The target is a DUF2493 domain-containing protein from metagenomes, possibly a single domain of it.

Target sequence: MRFAIVGSRTFNDSILFEGILWDFLRIRRGTIPQDTIISGGAKGADSLAKKYATEESVPYLEFPAEWDKYGKRAGYLRNQTIVDNCDMVLAFWKGVSKGTQDTIEKAKKAKKPTFIVYI

Starting binder sequence: MSKLEKYKKKNKKKLKKQKKKAEKLEKEFDENDPEKYPELKKLMKELKEIMESLLEKVDPRFDLPEAIDSLAEYQDKIIEEIKKQ

A model of the two together, with the target as the first chain:
């Protein structure tokens, strides 16, 4: 199963992130490798997801925004690509960021399981 | 009982109901034609495992009602796919 990690670009608490992700992975009763982590390659939660996947040898797919090609819209287009390619979403959200909100709304519209962690 | 404890108890009861619904559907797949819908069967098994994990323990920072509602919508989507066949 592919699960997308999204969240605040200012979320850098690796201890909290790893603790949440450990509990989240135990929700699925697998510490390995039925799952793939998907991220957008941004700062913050995305970077923590990449670091976690590397350290724990979890399969990882990255969908970076194509800023040079699409300019200002690149982030929102990338969010749709993330939702289209995932089975579920885990969001680390401060409750106000528009980028994370956009991904949450797209996931809910697609009726994909959406797990919100308030930070 | 604290407000948080009442909230968790209510959501846990709702989650157990959703888990039983998933178990019933998984049984139907096994009994009728276990080889016809391998992807749907896998999805129902994974959905059941997610619900089991949420019943054991989840970090209080999770929006548990949102998680339960999104899982229920996903389950309904799977049921709708079954009905098309």
């Amino acid at each position: 199963m592919r699960f997308a990690i999204v969240g605040s670009r200012t979320f850098n608490d690796s201890i909290l992130f790893e603790g949440i992700l450990w509990d989240f992975l135990r929700i699925r009763r697998g510490t390995i490798p039925q799952d793939t982590i998907i991220s957008g390659g941004a700062k913050g939660a995305d970077s923590l997801a990449k670091k976690y996947a590397t350290e724990e040898s979890v399969p990882y797919l990255e969908f970076p925004a194509e800023w040079d090609k699409y300019g200002k819209r690149a982030g929102y287009l990338r969010n749709q690509t993330i939702v289209d390619n995932c089975d579920m979403v885990l969001a680390f959200w401060k409750g106000v960021s528009k980028g994370t909100q956009d991904t949450i709304e797209k996931a809910k519209k697609a009726k994909k399981p959406t797990f919100i962690v308030y930070i | 009982m604290s407000k948080l404890e009442k909230y968790k108890k209510k959501n846990k009861k709702k989650l157990k109901k959703q888990k039983k619904k998933a178990e019933k559907l998984e049984k139907e797949f096994d009994e009728n034609d276990p080889e016809k819908y391998p992807e749907l069967k896998k999805l129902m098994k994974e959905l059941k495992e997610i619900m089991e994990s949420l019943l054991e323990k989840v970090d209080p920072r999770f929006d548990l009602p949102e998680a339960i509602d999104s899982l229920a919508e996903y389950q309904d989507k799977i049921i709708e796919e079954i009905k098309k066949q």

All structures and binding effects described here are computed predictions, not experimental observations.

The first variant changes L to D at position 54, in helix 2 of the binder, where the leucine makes no steady contact with the target. The prediction places it far below the starting design, which remains the reference. No confident complex is obtained. Because nearby binder residues I50 and S53 face the target, position 54 is probably too sheltered to accept a charge.

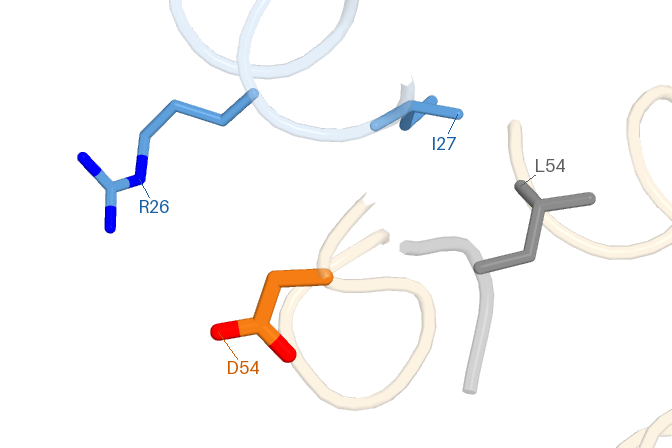
L to D at position 54, overlaid on the reference pose near target R26 and I27, with the old side chain gray, the new one orange and target residues blue. The close-ups each come from a single predicted structure, whose polar contacts are dashed; a bond that most other predictions lack is treated as absent in the text.

The next mutation is K to F at position 48, another helix 2 site without a steady target contact. Applied to the reference, it is predicted to favor binding, and this variant becomes the new reference. F48 also makes no steady contact, but the interface shifts. Binder L43 and L47 now pack against target M1, and binder E46 forms a salt bridge with target R28, while binder I50, D59 and F62 lose contact with target M88, I20 and L90, respectively. The benefit appears indirect, perhaps arising from how helix 2 sits within the binder.

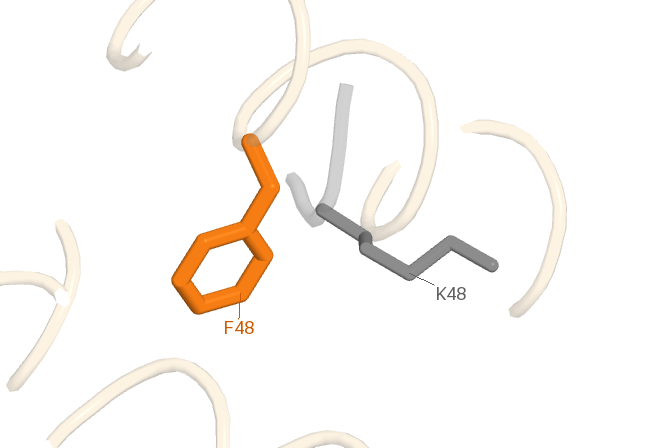
K to F at position 48, with the old binder overlaid on the new pose and no target residue close enough to draw.

One variant combines E to R at position 46, R to N at 61 and D to E at 63. Binder E46 pairs with target R28. In the binder loop, R61 touches target L16 and makes a backbone hydrogen bond to target Y118, while D63 hydrogen-bonds to target Y118 and the I116 backbone. The predicted call is much worse, and no reliable pose emerges. An arginine facing target R28 could be repulsive and the loop bonds could be disturbed, but these effects are not separated.

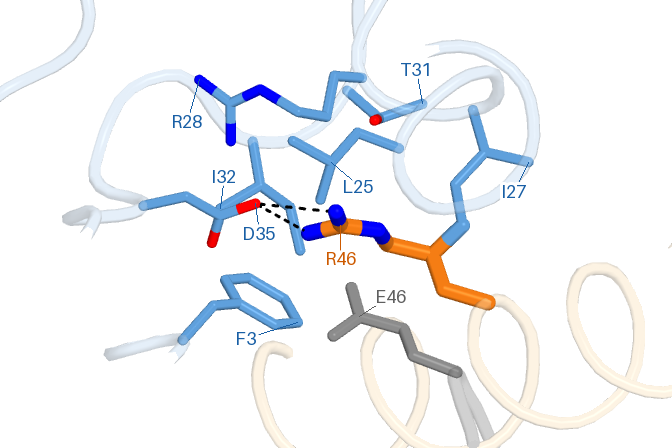
E to R at position 46, with target residues including I27, R28, T31 and D35.

The mutation K to E at position 36 reverses the charge of a binder loop residue that has no steady target contact. The modelled interface binds about the same, and the reference is kept. E36 likewise stays clear of the target, which probably explains the tolerance. Binder E46 loses its salt bridge to target R28 and approaches the like-charged target D35, without evident cost.

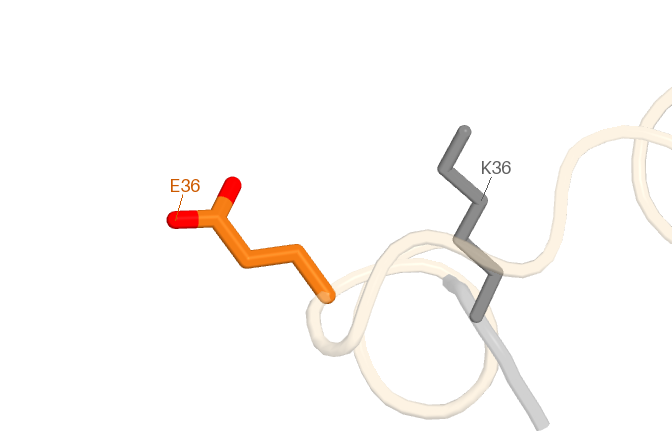
K to E at position 36, with the old binder overlaid on the new pose and no target residue within drawing range.

D to E at position 59 lengthens a binder loop residue that only grazes target I20. Relative to the reference, it seems to leave predicted complex formation unaffected and is not adopted. E59 brushes target L16 and I20, consistent with a peripheral site where an extra methylene matters little.

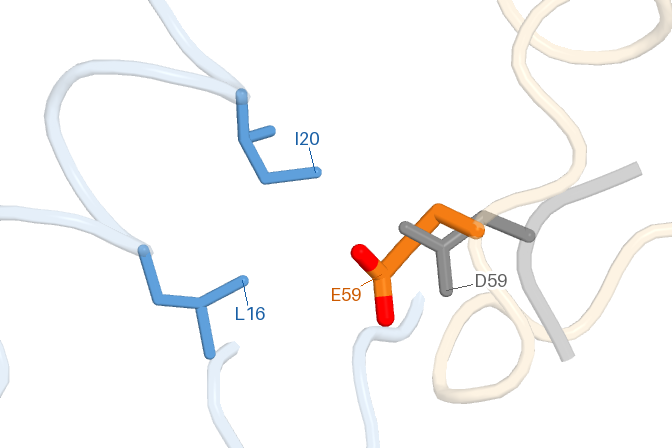
D to E at position 59, beside target L16 and I20.

Another variant carries D to L at position 63, E to A at 73 and Y to M at 74. Binder D63 bonds to target I116 and Y118, and in helix 3, E73 and Y74 rest on target K111 and P113, respectively. The calculation ranks it far below the reference, without a dependable pose. Leucine cannot make aspartate's side-chain hydrogen bond and methionine offers proline no ring to pack against, so more than one cause is plausible.

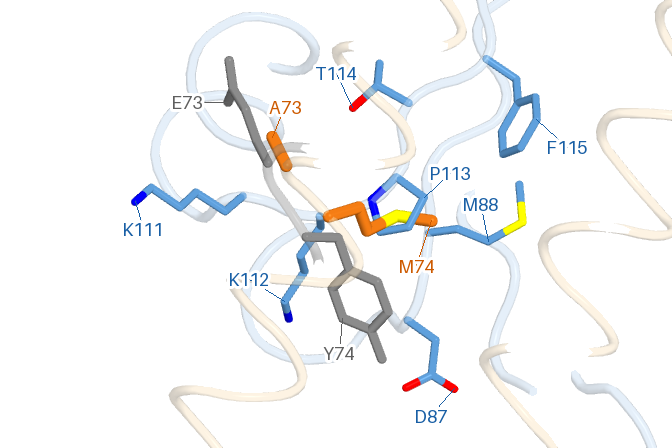
Y to M at position 74 and E to A at 73, overlaid on the reference pose near target K111, K112 and P113.

L to F at position 47 is tested with F to Y at 62 and Y to R at 74. Binder L47, in helix 2, contacts target M1, P113 and F115, loop residue F62 contacts target I20 and V117, and Y74 contacts target P113. Together the mutations are predicted to strongly disfavor binding. The binder cannot be placed with confidence, and the responsible mutation is not identifiable from this variant.

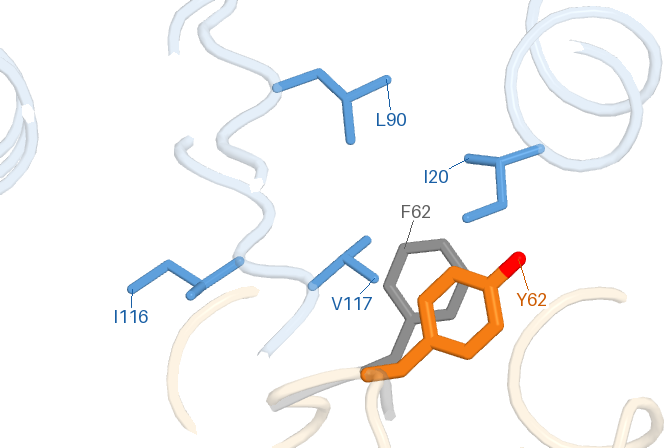
F to Y at position 62, among target I20, L90, I116 and V117.

A set in helix 2 comprises K to R at position 42, E to A at 46 and L to F at 47. Binder K42 grazes target T31, E46 forms the salt bridge with target R28, and L47 lies against target M1, P113 and F115. The computed call is much better, and all three mutations enter the reference.

F47 packs against target M88, P113 and F115, A46 still touches target R28, and R42 only skims target M1. Binder E49 takes over the salt bridge to R28, binder L43 and I50 reach target M88 and F3, respectively, and binder K77 loses a hydrogen bond to the target A110 backbone. Fuller packing of this hydrophobic patch is a likely explanation, although no single mutation can be credited.

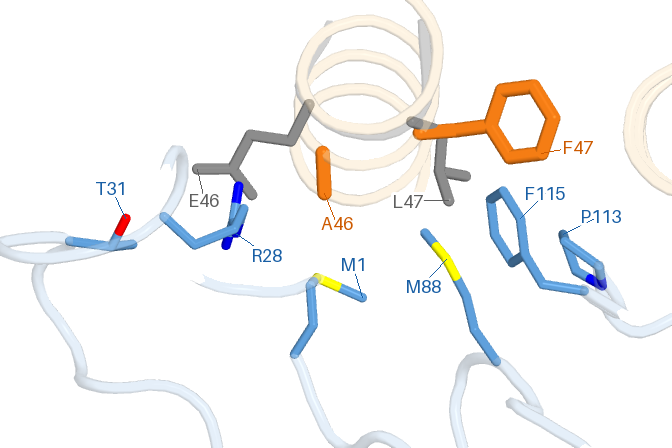
L to F at position 47 and E to A at 46, with target M1, R28, M88, P113 and F115.

In helix 3, E to H at position 66 is combined with A to T at 67 and K to N at 77. Binder E66 forms a salt bridge with target K108, A67 sits against target F115, and K77 touches target K111. The modelled interface binds much worse. H66 contacts target T114 and I116 in place of K108, T67 adds a hydrogen bond to the target T114 backbone, and N77 still touches K111. Binder F47 loses target F115. The missing salt bridge and crowding at position 67 may outweigh the added bond.

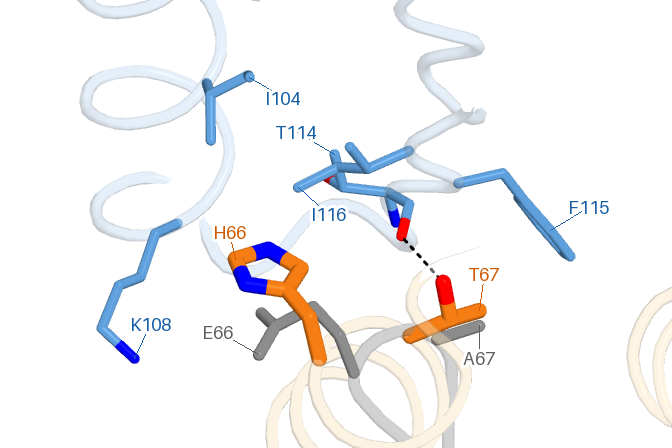
E to H at position 66 and A to T at 67, near target K108, T114, F115 and I116.

The next variant has R to M at position 61, F to Y at 62 and Y to F at 74. In the current reference, R61 bonds through its backbone to target Y118, F62 packs against target I20, F24 and V117, and Y74 lies on target P113. Predicted complex formation is strongly disfavored. M61 keeps the backbone bond and adds target L16 and V117, and F74 stays on P113, but Y62 loses target F24. The salt bridges from binder E49 to target R28 and from binder E73 to target K111 also disappear, so the cost may be spread across the interface.

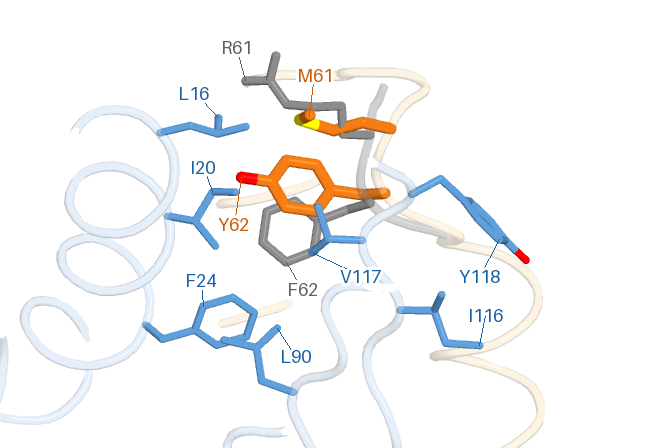
F to Y at position 62 and R to M at 61, with target L16, I20, F24, V117 and Y118.

F to Y at position 62 is then tested alone, adding a hydroxyl to the ring that contacts target I20, F24 and V117. The prediction places it below the reference. Y62 hydrogen-bonds to target D23 but loses F24, and binder L43, A46 and F47 lose target M88, R28 and F115, respectively. Accommodating the hydroxyl appears to displace hydrophobic packing. This mutation may account for part of the larger losses in the earlier variants that contain it.

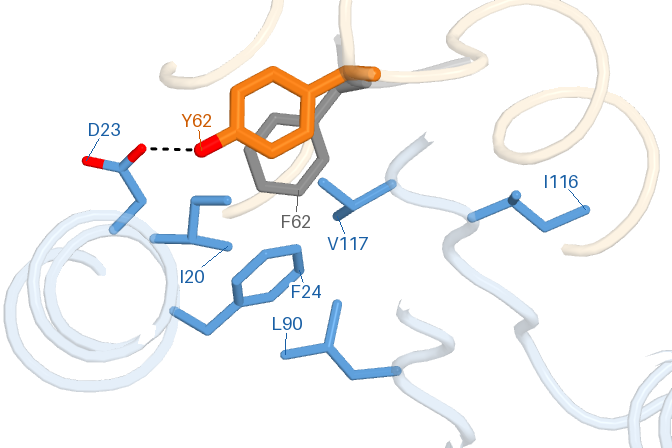
F to Y at position 62, with target I20, D23, F24 and V117.

I to G at position 50 removes a helix 2 side chain that packs against target F3, F24, R28 and F115. Applied to the reference, it is expected to disfavor binding heavily. G50 retains only a glancing contact with target I27. Binder L54 loses target F115, and binder E49 loses its salt bridge. Glycine probably leaves a cavity among the target's aromatic rings and may also destabilize the helix.

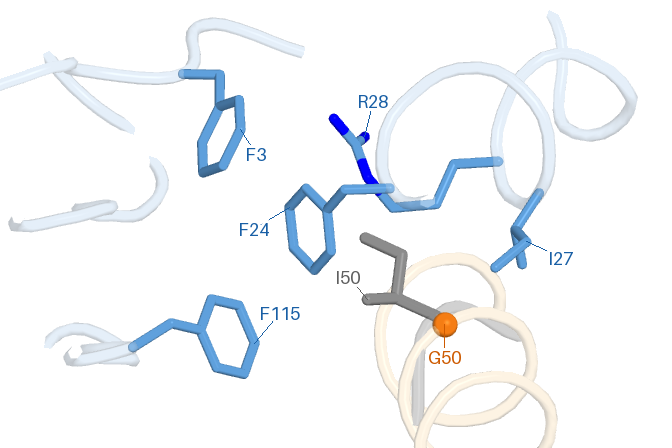
I to G at position 50, surrounded by target F3, F24, I27, R28 and F115.

F to R at position 62 replaces the ring lying against target I20, F24 and V117 with a long, charged side chain. The predicted call is much worse, with no confident binding pose. Taken with the tyrosine result, this suggests a nonpolar pocket that tolerates a hydroxyl poorly and a charge still less.

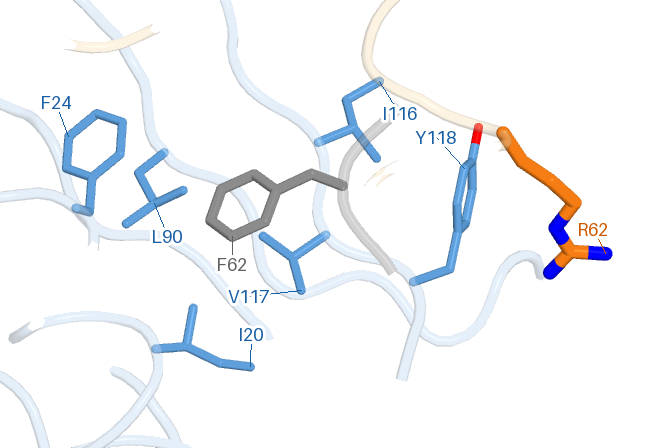
F to R at position 62, overlaid on the reference pose among target I20, F24, L90 and V117.

R to I at position 61 is combined with E to L at 66 and E to N at 73. Binder R61 makes the backbone bond to target Y118, and the glutamates pair with target K108 and K111, respectively. The computed interface binds far more weakly. I61 preserves the backbone bond and touches target V117. L66 and N73 still contact the lysines but cannot form salt bridges, and binder E49 loses its bridge to target R28. Neutral packing seems a poor substitute for these charge pairs, though I61 may also contribute.

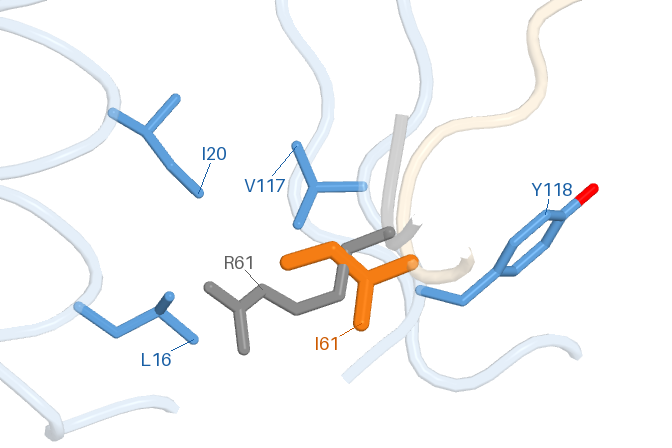
R to I at position 61, near target L16, I20, V117 and Y118.

D to E at position 63, on its own, lengthens the loop residue that bonds to the target I116 backbone and to target Y118. Relative to the reference, it seems to strongly disfavor complex formation, and the prediction yields no reliable pose. Since the charge is unchanged, the site probably requires a short side chain. This mutation could suffice to explain the earlier combination that includes it.

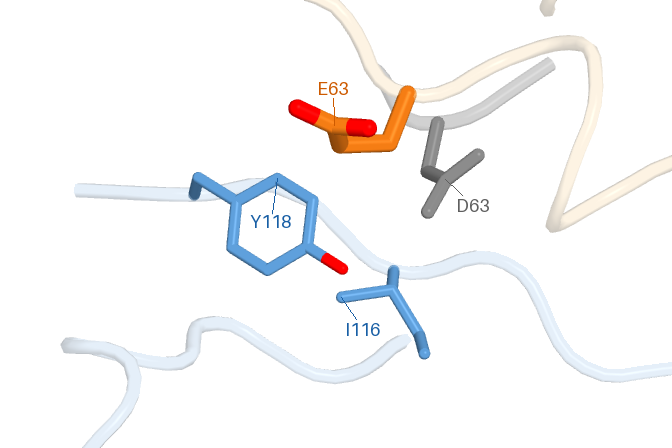
D to E at position 63, overlaid on the reference pose beside target I116 and Y118.

A further variant carries L to I at position 43, S to E at 53 and D to N at 63. In helix 2, L43 packs against target M1 and M88 and S53 against target I27, while D63 bonds to target I116 and Y118. The calculation puts it below the reference. N63 keeps the contacts of aspartate, consistent with a preference for that length. I43 trades target M88 for D87, and E53 leaves I27 and approaches the like-charged target D23. Either change could underlie the decline, and a cost from N63 is not excluded.

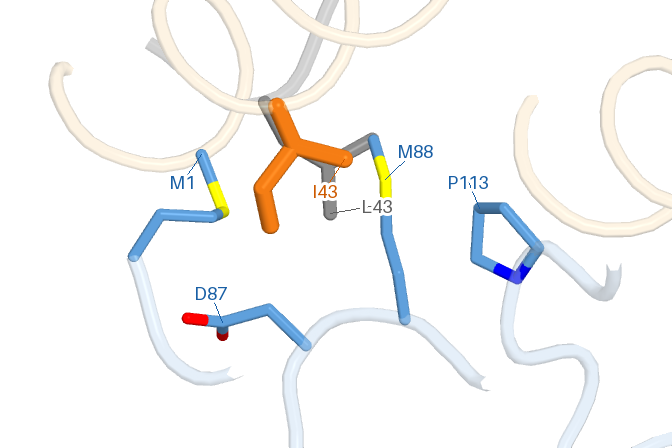
L to I at position 43, with target M1, D87, M88 and P113.

L to F at position 43 is tested with D to L at 59 and Y to H at 74. The original residues contact target M1 and M88, target I20 (marginally) and target P113, respectively. The set is predicted to disfavor binding markedly. F43, like I43, trades M88 for D87, and L59 makes no steady contact. H74 stays on P113 and bonds to the target K111 backbone, but binder E49 and E73 lose their salt bridges. Poorer fit at position 43 and weaker charge pairing are both possible causes.

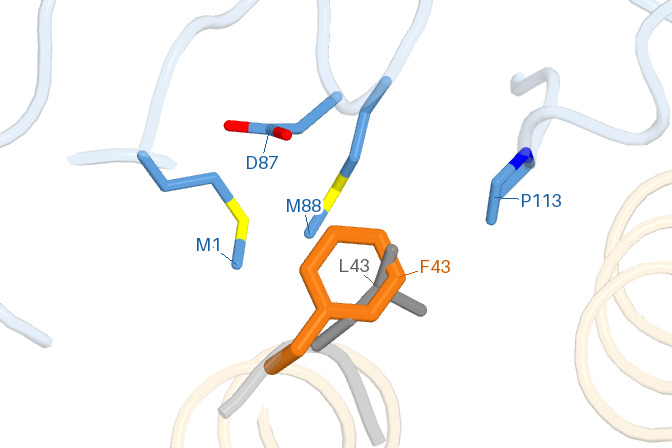
L to F at position 43, with target M1, D87, M88 and P113.

R to M at position 61 is combined with F to S at 62 and E to N at 66. These binder residues supply the backbone bond to target Y118, the packing against target I20, F24 and V117, and the salt bridge to target K108. The computed call is much worse, and no credible complex forms. Serine would leave the hydrophobic pocket largely empty and asparagine cannot pair charges with K108, although neither effect is isolated.

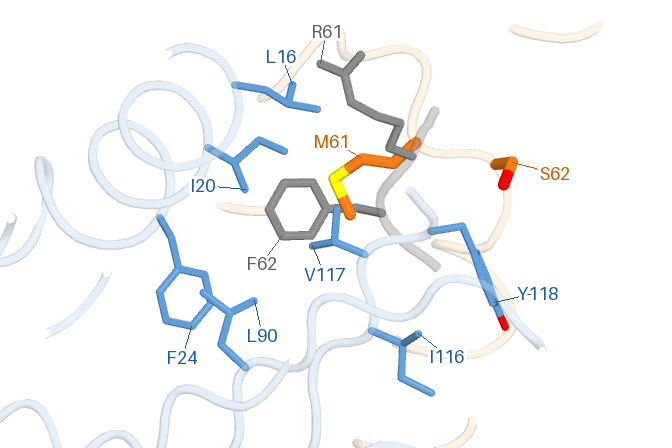
F to S at position 62 and R to M at 61, overlaid on the reference pose near target L16, I20, F24, V117 and Y118.

The best design overall carries K to F at position 48, K to R at 42, E to A at 46 and L to F at 47. It has a confidently modelled interface and is predicted to bind far better than the starting design.

Final binder sequence: MSKLEKYKKKNKKKLKKQKKKAEKLEKEFDENDPEKYPELKRLMKAFFEIMESLLEKVDPRFDLPEAIDSLAEYQDKIIEEIKKQ

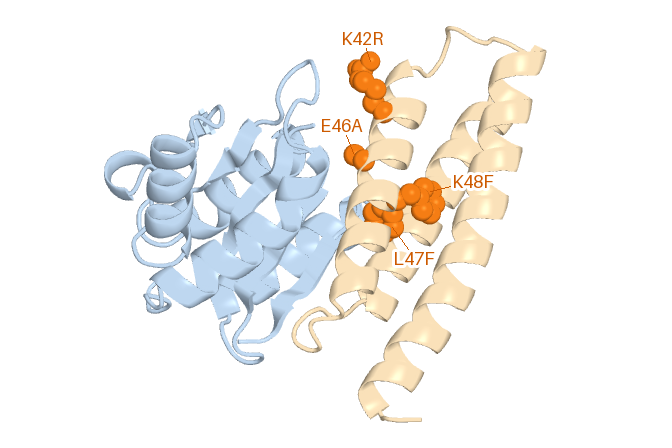
The final complex, with the target pale blue, the binder pale orange and side chains that differ from the start as orange spheres.

The predictions favor a binder that covers the target's hydrophobic surface around F3, F24, M88, P113 and F115 with nonpolar side chains from helix 2. In this design they are L43, F47, I50, M51 and L54, with small A67 and aromatic Y74 adjoining from helix 3. Glycine at binder position 50 and aspartate at 54 are strongly disfavored. Phenylalanine at 48 helps without steady target contact, whereas positions 36 and 59 tolerate the changes tested singly.

In the binder loop, the predictions favor phenylalanine at 62, against target I20, F24 and V117, over a polar or charged replacement. Positions 61 and 63 pair through their backbones with target Y118 and I116, and 63 prefers a short hydrogen-bonding side chain, with aspartate the best supported and glutamate one to avoid.

Around this core, the modelled interface pairs binder E49, E66 and E73 with target R28, K108 and K111, and binder K57 with target D23. The evidence for these pairs is less direct, since none is mutated alone. Overall, the predictions favor keeping the charges complementary and avoiding new hydrogen bonds that come at the expense of hydrophobic packing.